Researcher: A surface that mixes charged and oily side chains poses a chemical problem: a binder must cover it without stranding polar groups away from water. Here that surface belongs to an archaeal DUF559 domain-containing protein, and the binder is a nanobody.

The target is: MSWPNHLTKLSNESYKHFVAKAILFWILRDMKHDVSSEWKVPNGYVDLCDKTTRTLYEIEFHVSKSYRNRKIEQYRMPGYEIIIVDCTRLPSNVEEIRKYLEQFVVPD

The starting binder is: QVQLVESGGGLVQAGGSLRLSCAASGRTSSIISMGWFRQAPGKEREFVAAITWKLGTTYYADSVKGRFTISRDNAKNTVYLQMNSLKPEDTAVYYCAAGKQPPGSGMTDDWVDYWGQGTQVTVSS

Modelled complex:
């Protein structure tokens, strides 16, 4: 279902969500990380899995602290860290989006 | 799991300086922000300063701007708080904080995932 280094848009995914996912995906790929989209975890699927750093990224546009904590627990996977990418106030300018998303990136 | 260990607290005269350090250990690669909060006796814990790991963006509470400087050493997974021109009202337990997200525009603890044990800073007049 998830292919190595392949980006998938889901049919019911908003384009805003997909654009954020795509920019983050290519930030990670430019770092030469092995990345899969729509990665299966025990309790669902996450937007991106960075297999190089063992990091799961979930992009969310409506985030409260309680919601974030529930998502972290939902996506718990041994050996992996989960990062909730809070896009509630995502900028409209592509360069600003890239800079904002880079803050969430876990380095090698 | 991330562990945070503070050091550098103590007793100092008003007008003096202290430098706090906080070393992070464990799964530190997911840390995006680190910072400091403080809690004086009988008061709520309040934000002091924060820094983002990758970009180095700094945030300060108004009460400490111009007197405190936050910095980081990425190689040592350590954040520092240089506290100058200390006042008795700076007396508090200072807590290191770390999070897997950047601080928001508010000066709250919403971004914090891990806390240190705290170190006492006492400023005598």

Modeller: All the structures and shifts in binding are computed, not measured. Numbering runs sequentially along each chain, without an antibody scheme. Each trial changes the template, meaning the best binder so far.

Researcher: If we change R to Q at position 27, S to I at 29 and D to E at 113, do we lose affinity?

Modeller: The starting binder has no reliable pose, so these CDR1 and CDR3 residues have no assignable partners. Predicted affinity does fall. The variant cannot be placed either, leaving the loss unexplained.

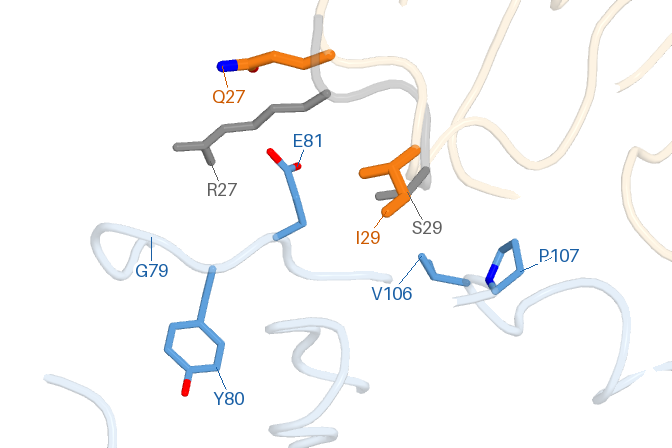
Binder changes S to I at 29 and R to Q at 27, old side chains gray and new ones orange, with target E81, V106 and P107 in blue. Here and below, any dashes link polar atoms that lie close in one sampled model; the text counts only contacts that most of the models share.

Researcher: Should P to I at position 102, in CDR3, be avoided?

Modeller: The proline's partners are likewise unknown. No, the change greatly boosts predicted binding and enters the template. The binder now docks with I102 against target Y100, Q103 and F104. A branched hydrocarbon probably suits this largely aromatic patch, though freeing the backbone from proline may also help.

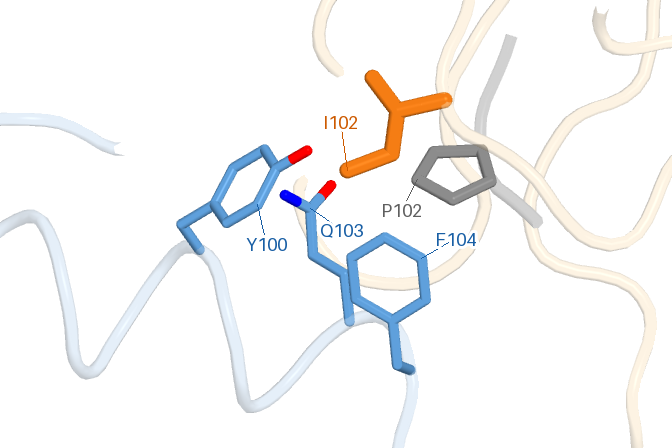
P to I at binder position 102, with target Y100, Q103 and F104.

Researcher: With I to Y at position 32, K to F at 54 and D to Y at 113, does the binder hold on any differently?

Modeller: Binder I32 rests on target Q103 and F104. K54, in CDR2, touches target Q103 and hydrogen-bonds to the backbone of E102 and V105, while binder D113 forms a salt bridge with target R68. Yes, it is predicted to lose hold. The pose shifts: Y32 meets target R76, F54 target E81, and Y113 target K65 and N69. The bulky rings may not fit the earlier arrangement.

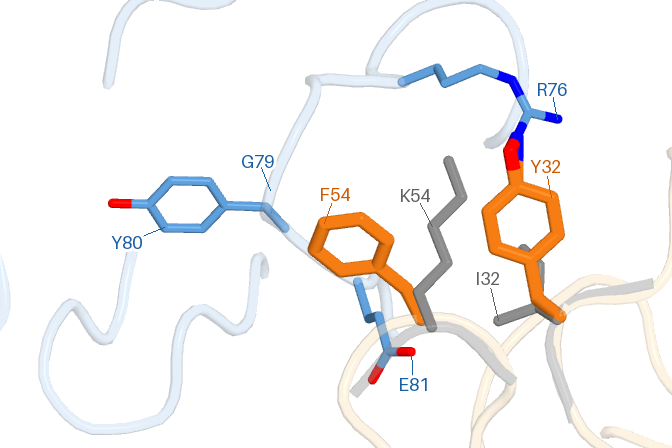
K to F at 54 and I to Y at 32, with the old binder overlaid on the new pose near target R76 and E81.

Researcher: Do I to V at position 32 and G to T at 104 cost affinity?

Modeller: I32 lies against target Q103 and F104, and G104 grazes target R89. Yes, predicted affinity falls sharply. V32 only brushes target E81, and T104 leans on target F104. Losing glycine's flexibility might distort CDR3, but neither change is isolated.

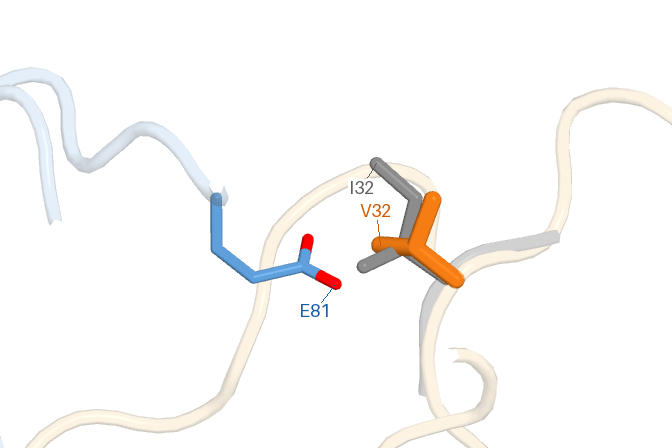
I to V at 32, with the old binder overlaid on the new pose near target E81.

Researcher: Should we avoid S to K at position 30, T to A at 52 and S to H at 105?

Modeller: S30 hydrogen-bonds to target E81 and T52 to target Q103, while S105 skims target R89. Yes, predicted binding drops steeply, and no dependable pose remains. Removing the hydrogen-bonding hydroxyls is a plausible cause.

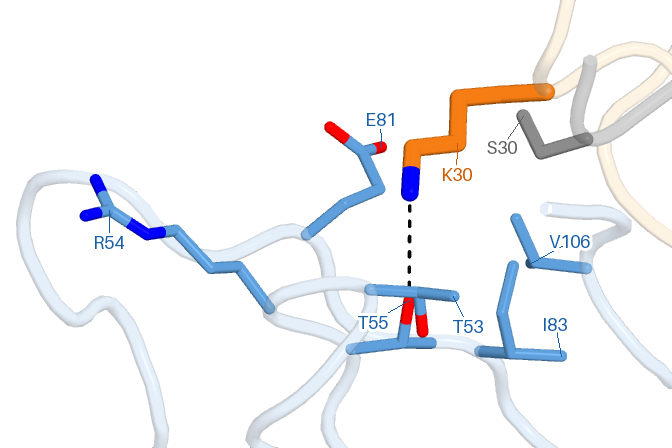
S to K at binder position 30, with target E81, I83 and V106.

Researcher: Does the hold differ with I to V at position 32, L to S at 55 and S to P at 105?

Modeller: I32 contacts target Q103 and F104, L55 lies on target K99 and Q103, and S105 just reaches target R89. Yes, the modelled hold improves, and all three join the template. V32 keeps target F104, S55 hydrogen-bonds to target Q103, and P105 settles against target R89. Serine may suit the glutamine's amide, and proline may steady the loop.

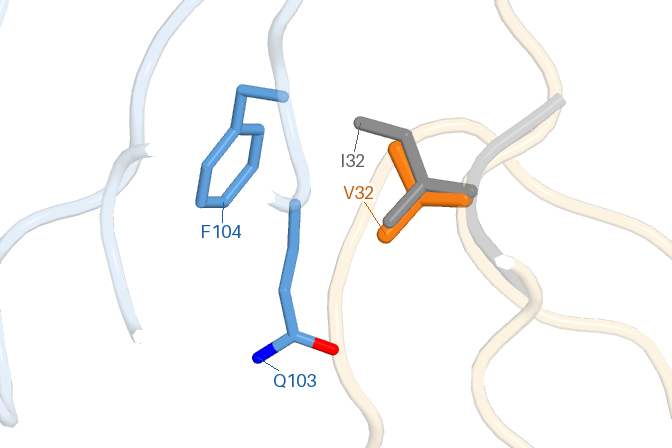
I to V at binder position 32, with target Q103 and F104.

Researcher: If we change S to L at position 29, W to L at 53 and T to D at 57, do we lose affinity?

Modeller: S29 grazes target V106 and P107, while the two CDR2 residues have no lasting partners. No, we gain predicted affinity, and all three carry forward. L29 rests on target P107, whereas L53 and D57 remain unengaged. Added nonpolar contact could explain the gain, though its share is unknown.

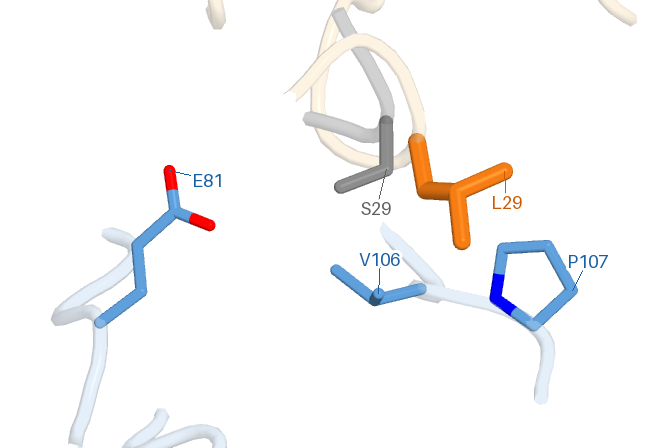
S to L at binder position 29, with target E81, V106 and P107.

Researcher: Should K to S at position 54 with P to I at 103 be avoided?

Modeller: K54 bonds to the target backbone at E102 and V105, and the backbone of binder P103 hydrogen-bonds to target R89. Yes, computed binding drops heavily, with no trustworthy pose. Serine is probably too short to replace lysine, and isoleucine may reshape CDR3.

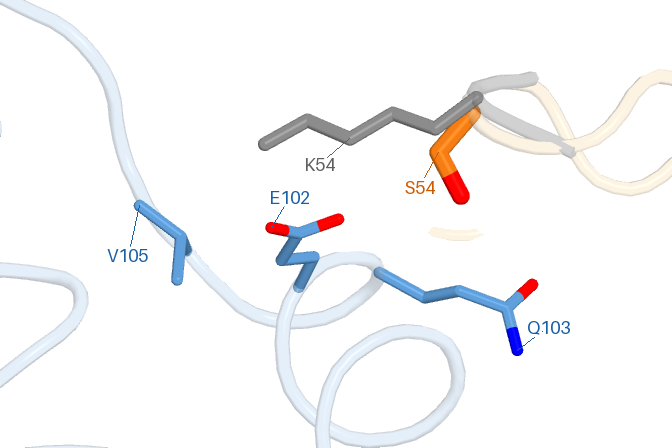
K to S at binder position 54, overlaid on the earlier pose near target E102, Q103 and V105.

Researcher: If we swap in L to V at position 29, P to L at 103 and D to T at 110, is the hold any different?

Modeller: L29 touches target P107, while P103 and D110 bond through their backbones to target R89 and R68, respectively. Yes, the predicted hold is much weaker, and the placement becomes uncertain. Even backbone bonds depend on side chains setting the loop's shape, which may be the trouble here.

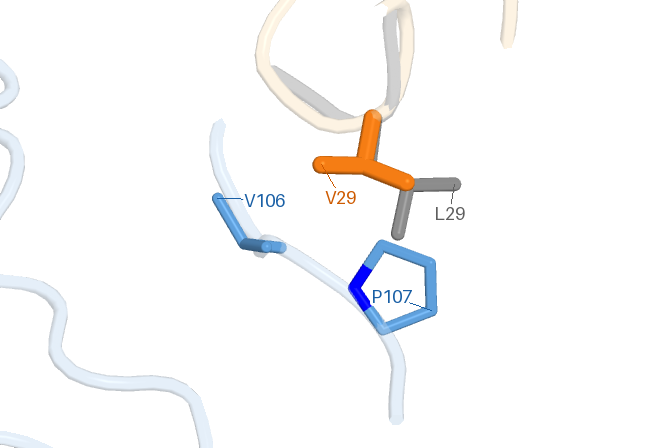
L to V at binder position 29, with target V106 and P107.

Researcher: Do we lose affinity with K to N at position 100 and G to S at 104?

Modeller: K100 forms a salt bridge with target E81, and G104 skims target R89. Yes, predicted affinity falls. N100 only brushes target E81, I83 and F104, and S104 still skims R89. The lost charge pair probably outweighs a bridge regained between binder D113 and target R68.

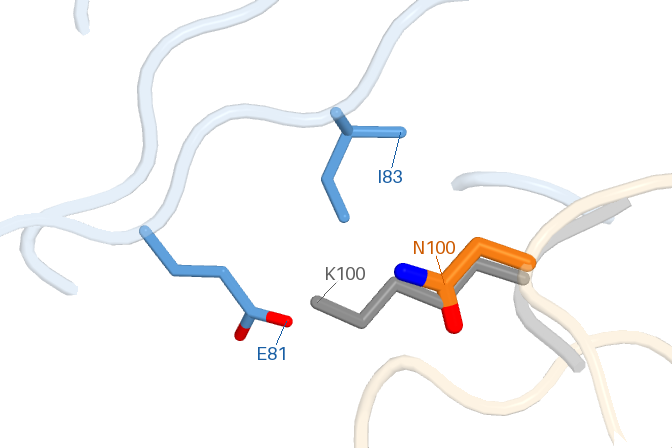
K to N at binder position 100, with target E81 and I83.

Researcher: Should we avoid S to L at position 30, I to Q at 102 and P to Q at 103?

Modeller: S30 bonds to target E81, I102 covers the aromatic patch, and P103 bonds to target R89. Yes, predicted binding drops greatly, leaving no clear pose. Losing a hydroxyl, a hydrophobic contact and a rigid backbone could each contribute.

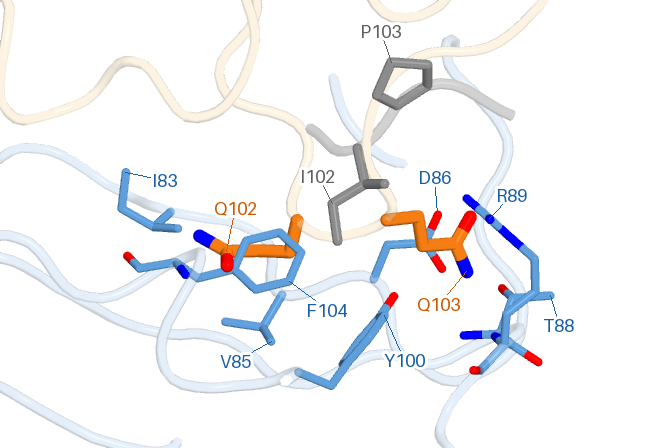
Binder changes I to Q at 102 and P to Q at 103, overlaid on the earlier pose near target R89, Y100 and F104.

Researcher: Does the binder hold differently with K to N at position 100, I to N at 102 and D to W at 109?

Modeller: K100 pairs with target E81, I102 sits on the aromatic patch, and D109 grazes target K65. Yes, its modelled hold is far poorer, and it cannot be reliably placed. Asparagine probably replaces neither lysine's charge nor isoleucine's oily surface.

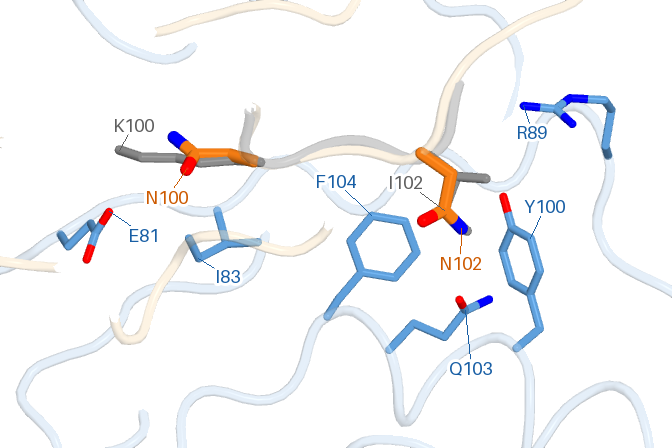
Binder changes I to N at 102 and K to N at 100, overlaid on the earlier pose near target E81, Y100 and F104.

Researcher: If we change L to I at position 29, V to A at 32 and P to L at 103, does affinity suffer?

Modeller: L29 meets target P107, V32 target Q103 and F104, and P103 target R89. Yes, predicted affinity falls a long way, and no firm pose emerges. Alanine may leave a gap, and the proline is again missing.

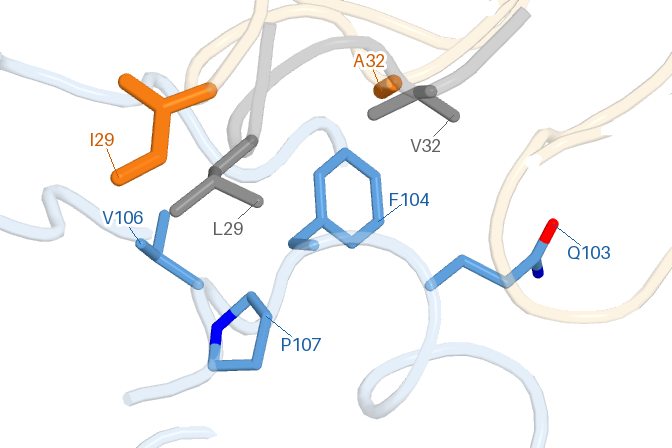
Binder changes L to I at 29 and V to A at 32, with target Q103, F104 and P107.

Researcher: Should P to D at position 103, on its own, be avoided?

Modeller: The proline's backbone bonds to target R89. Yes, predicted binding drops severely, and the pose is unresolved. Although aspartate could in principle pair with arginine, it fares like the variants carrying isoleucine, leucine or glutamine here. That suggests proline's backbone constraint is what matters.

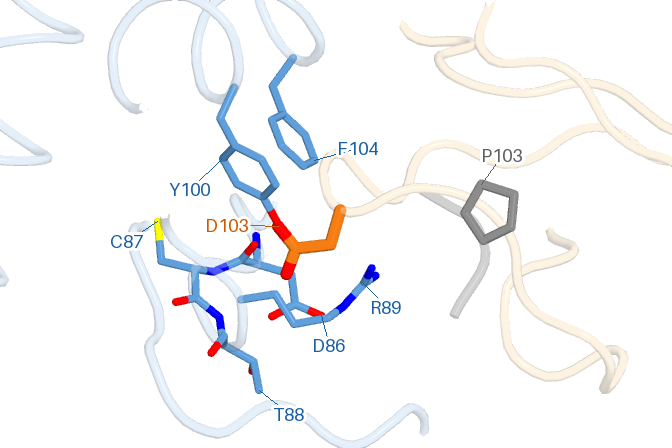
P to D at binder position 103, overlaid on the earlier pose near target D86 and R89.

Researcher: With L to I at position 29, K to Q at 100 and I to D at 102, does the hold differ?

Modeller: Those residues meet the target's P107, E81 and aromatic patch, respectively. Yes, the computed hold weakens greatly, without a credible pose. Burying a carboxylate against aromatic rings is probably costly, and glutamine cannot make the salt bridge.

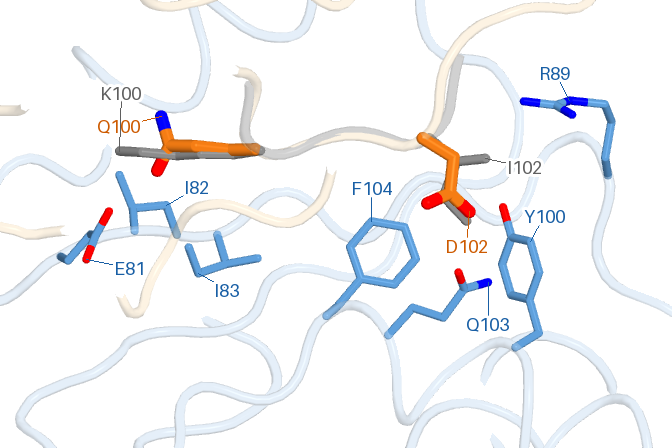
Binder changes I to D at 102 and K to Q at 100, overlaid on the earlier pose near target E81, Y100 and F104.

Researcher: Do I to L at position 31 and G to D at 106 cost affinity?

Modeller: Neither residue, in CDR1 and CDR3 respectively, touches the target consistently. No, predicted affinity rises, and both enter the template. The replacements also lack steady partners, but binder D110 gains a salt bridge to target R68, while K54 loses its bond to target E102. The benefit may be indirect, through loop shape.

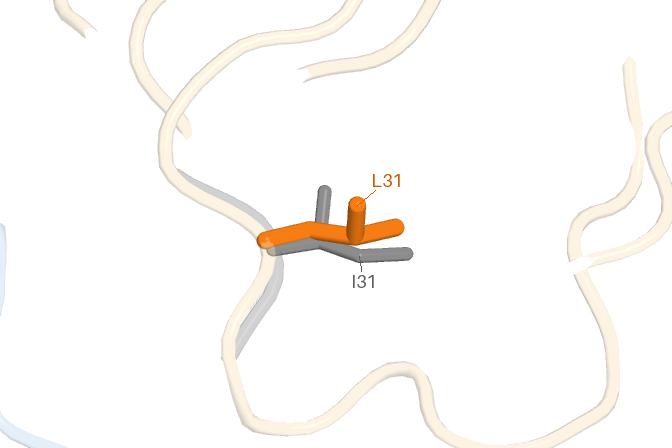
I to L at binder position 31, with no target residue near enough to draw.

Researcher: Should I to F at position 102 be avoided?

Modeller: I102 nestles against target Y100, Q103 and F104. Yes, predicted binding drops. F102 keeps those partners and K54 regains its bond to target E102, but V32 loses target Q103 and D110 its bridge to target R68. The larger ring may nudge the rest of the interface out of place.

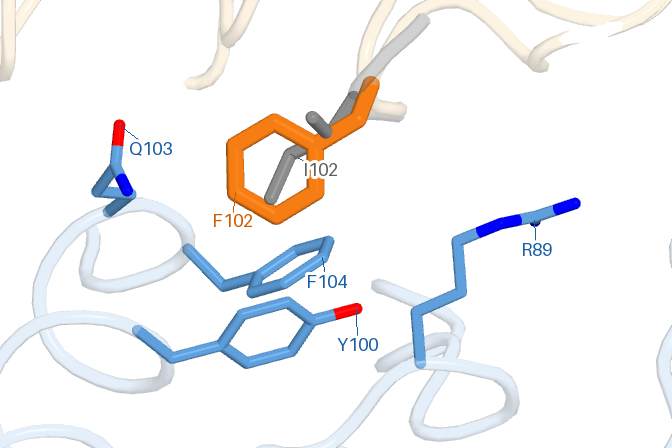
I to F at binder position 102, with target Y100, Q103 and F104.

Researcher: If we swap in S to T at position 30 and T to V at 52, does the binder hold on differently?

Modeller: S30 hydrogen-bonds to target E81, and T52 now only brushes target Q103. Yes, it is predicted to lose hold. T30 touches target E81 and I83 without that bond. V52 rests on target Q103, which V32 leaves, and K54 regains target E102. The added packing may not repay the lost bond to E81.

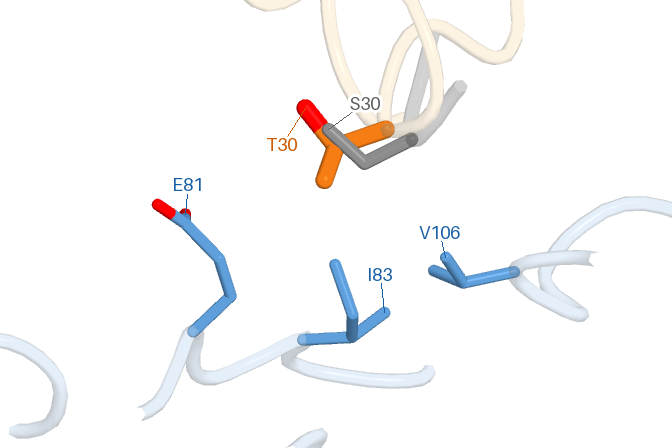
S to T at binder position 30, with target E81, I83 and V106.

Researcher: Which design is best overall?

Modeller: The template carrying L29, L31, V32, L53, S55, D57, I102, P105 and D106. It has a confidently modelled interface and is predicted to bind far better than the start.

Its sequence is: QVQLVESGGGLVQAGGSLRLSCAASGRTLSLVSMGWFRQAPGKEREFVAAITLKSGDTYYADSVKGRFTISRDNAKNTVYLQMNSLKPEDTAVYYCAAGKQIPGPDMTDDWVDYWGQGTQVTVSS

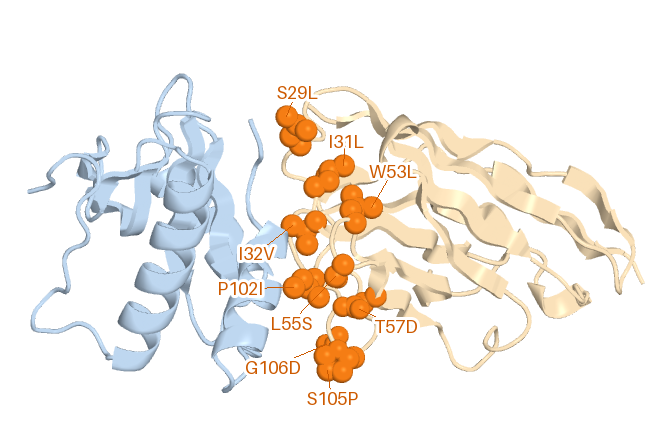
The final complex, target pale blue and binder pale orange, with side chains that differ from the start as orange spheres.

Researcher: What does this target want from a binder?

Modeller: The predictions favor a branched hydrocarbon at binder position 102, against target Y100, Q103 and F104, followed by proline at 103, presenting its backbone to target R89. Single changes support both.

The remaining preferences rest on grouped changes and modelled contacts. Target E81 takes salt bridges from binder R27 and K100 and a hydrogen bond from S30, while target R68 pairs with binder D110. Nonpolar L29, V32 and P105 on the binder cover target P107, F104 and R89, respectively. In CDR2, long K54 reaches the target backbone and small, polar S55 bonds to target Q103.

The predictions argue against polar, charged or bulkier aromatic side chains at binder position 102, against replacing P103, and against giving up the polar bonds around target E81.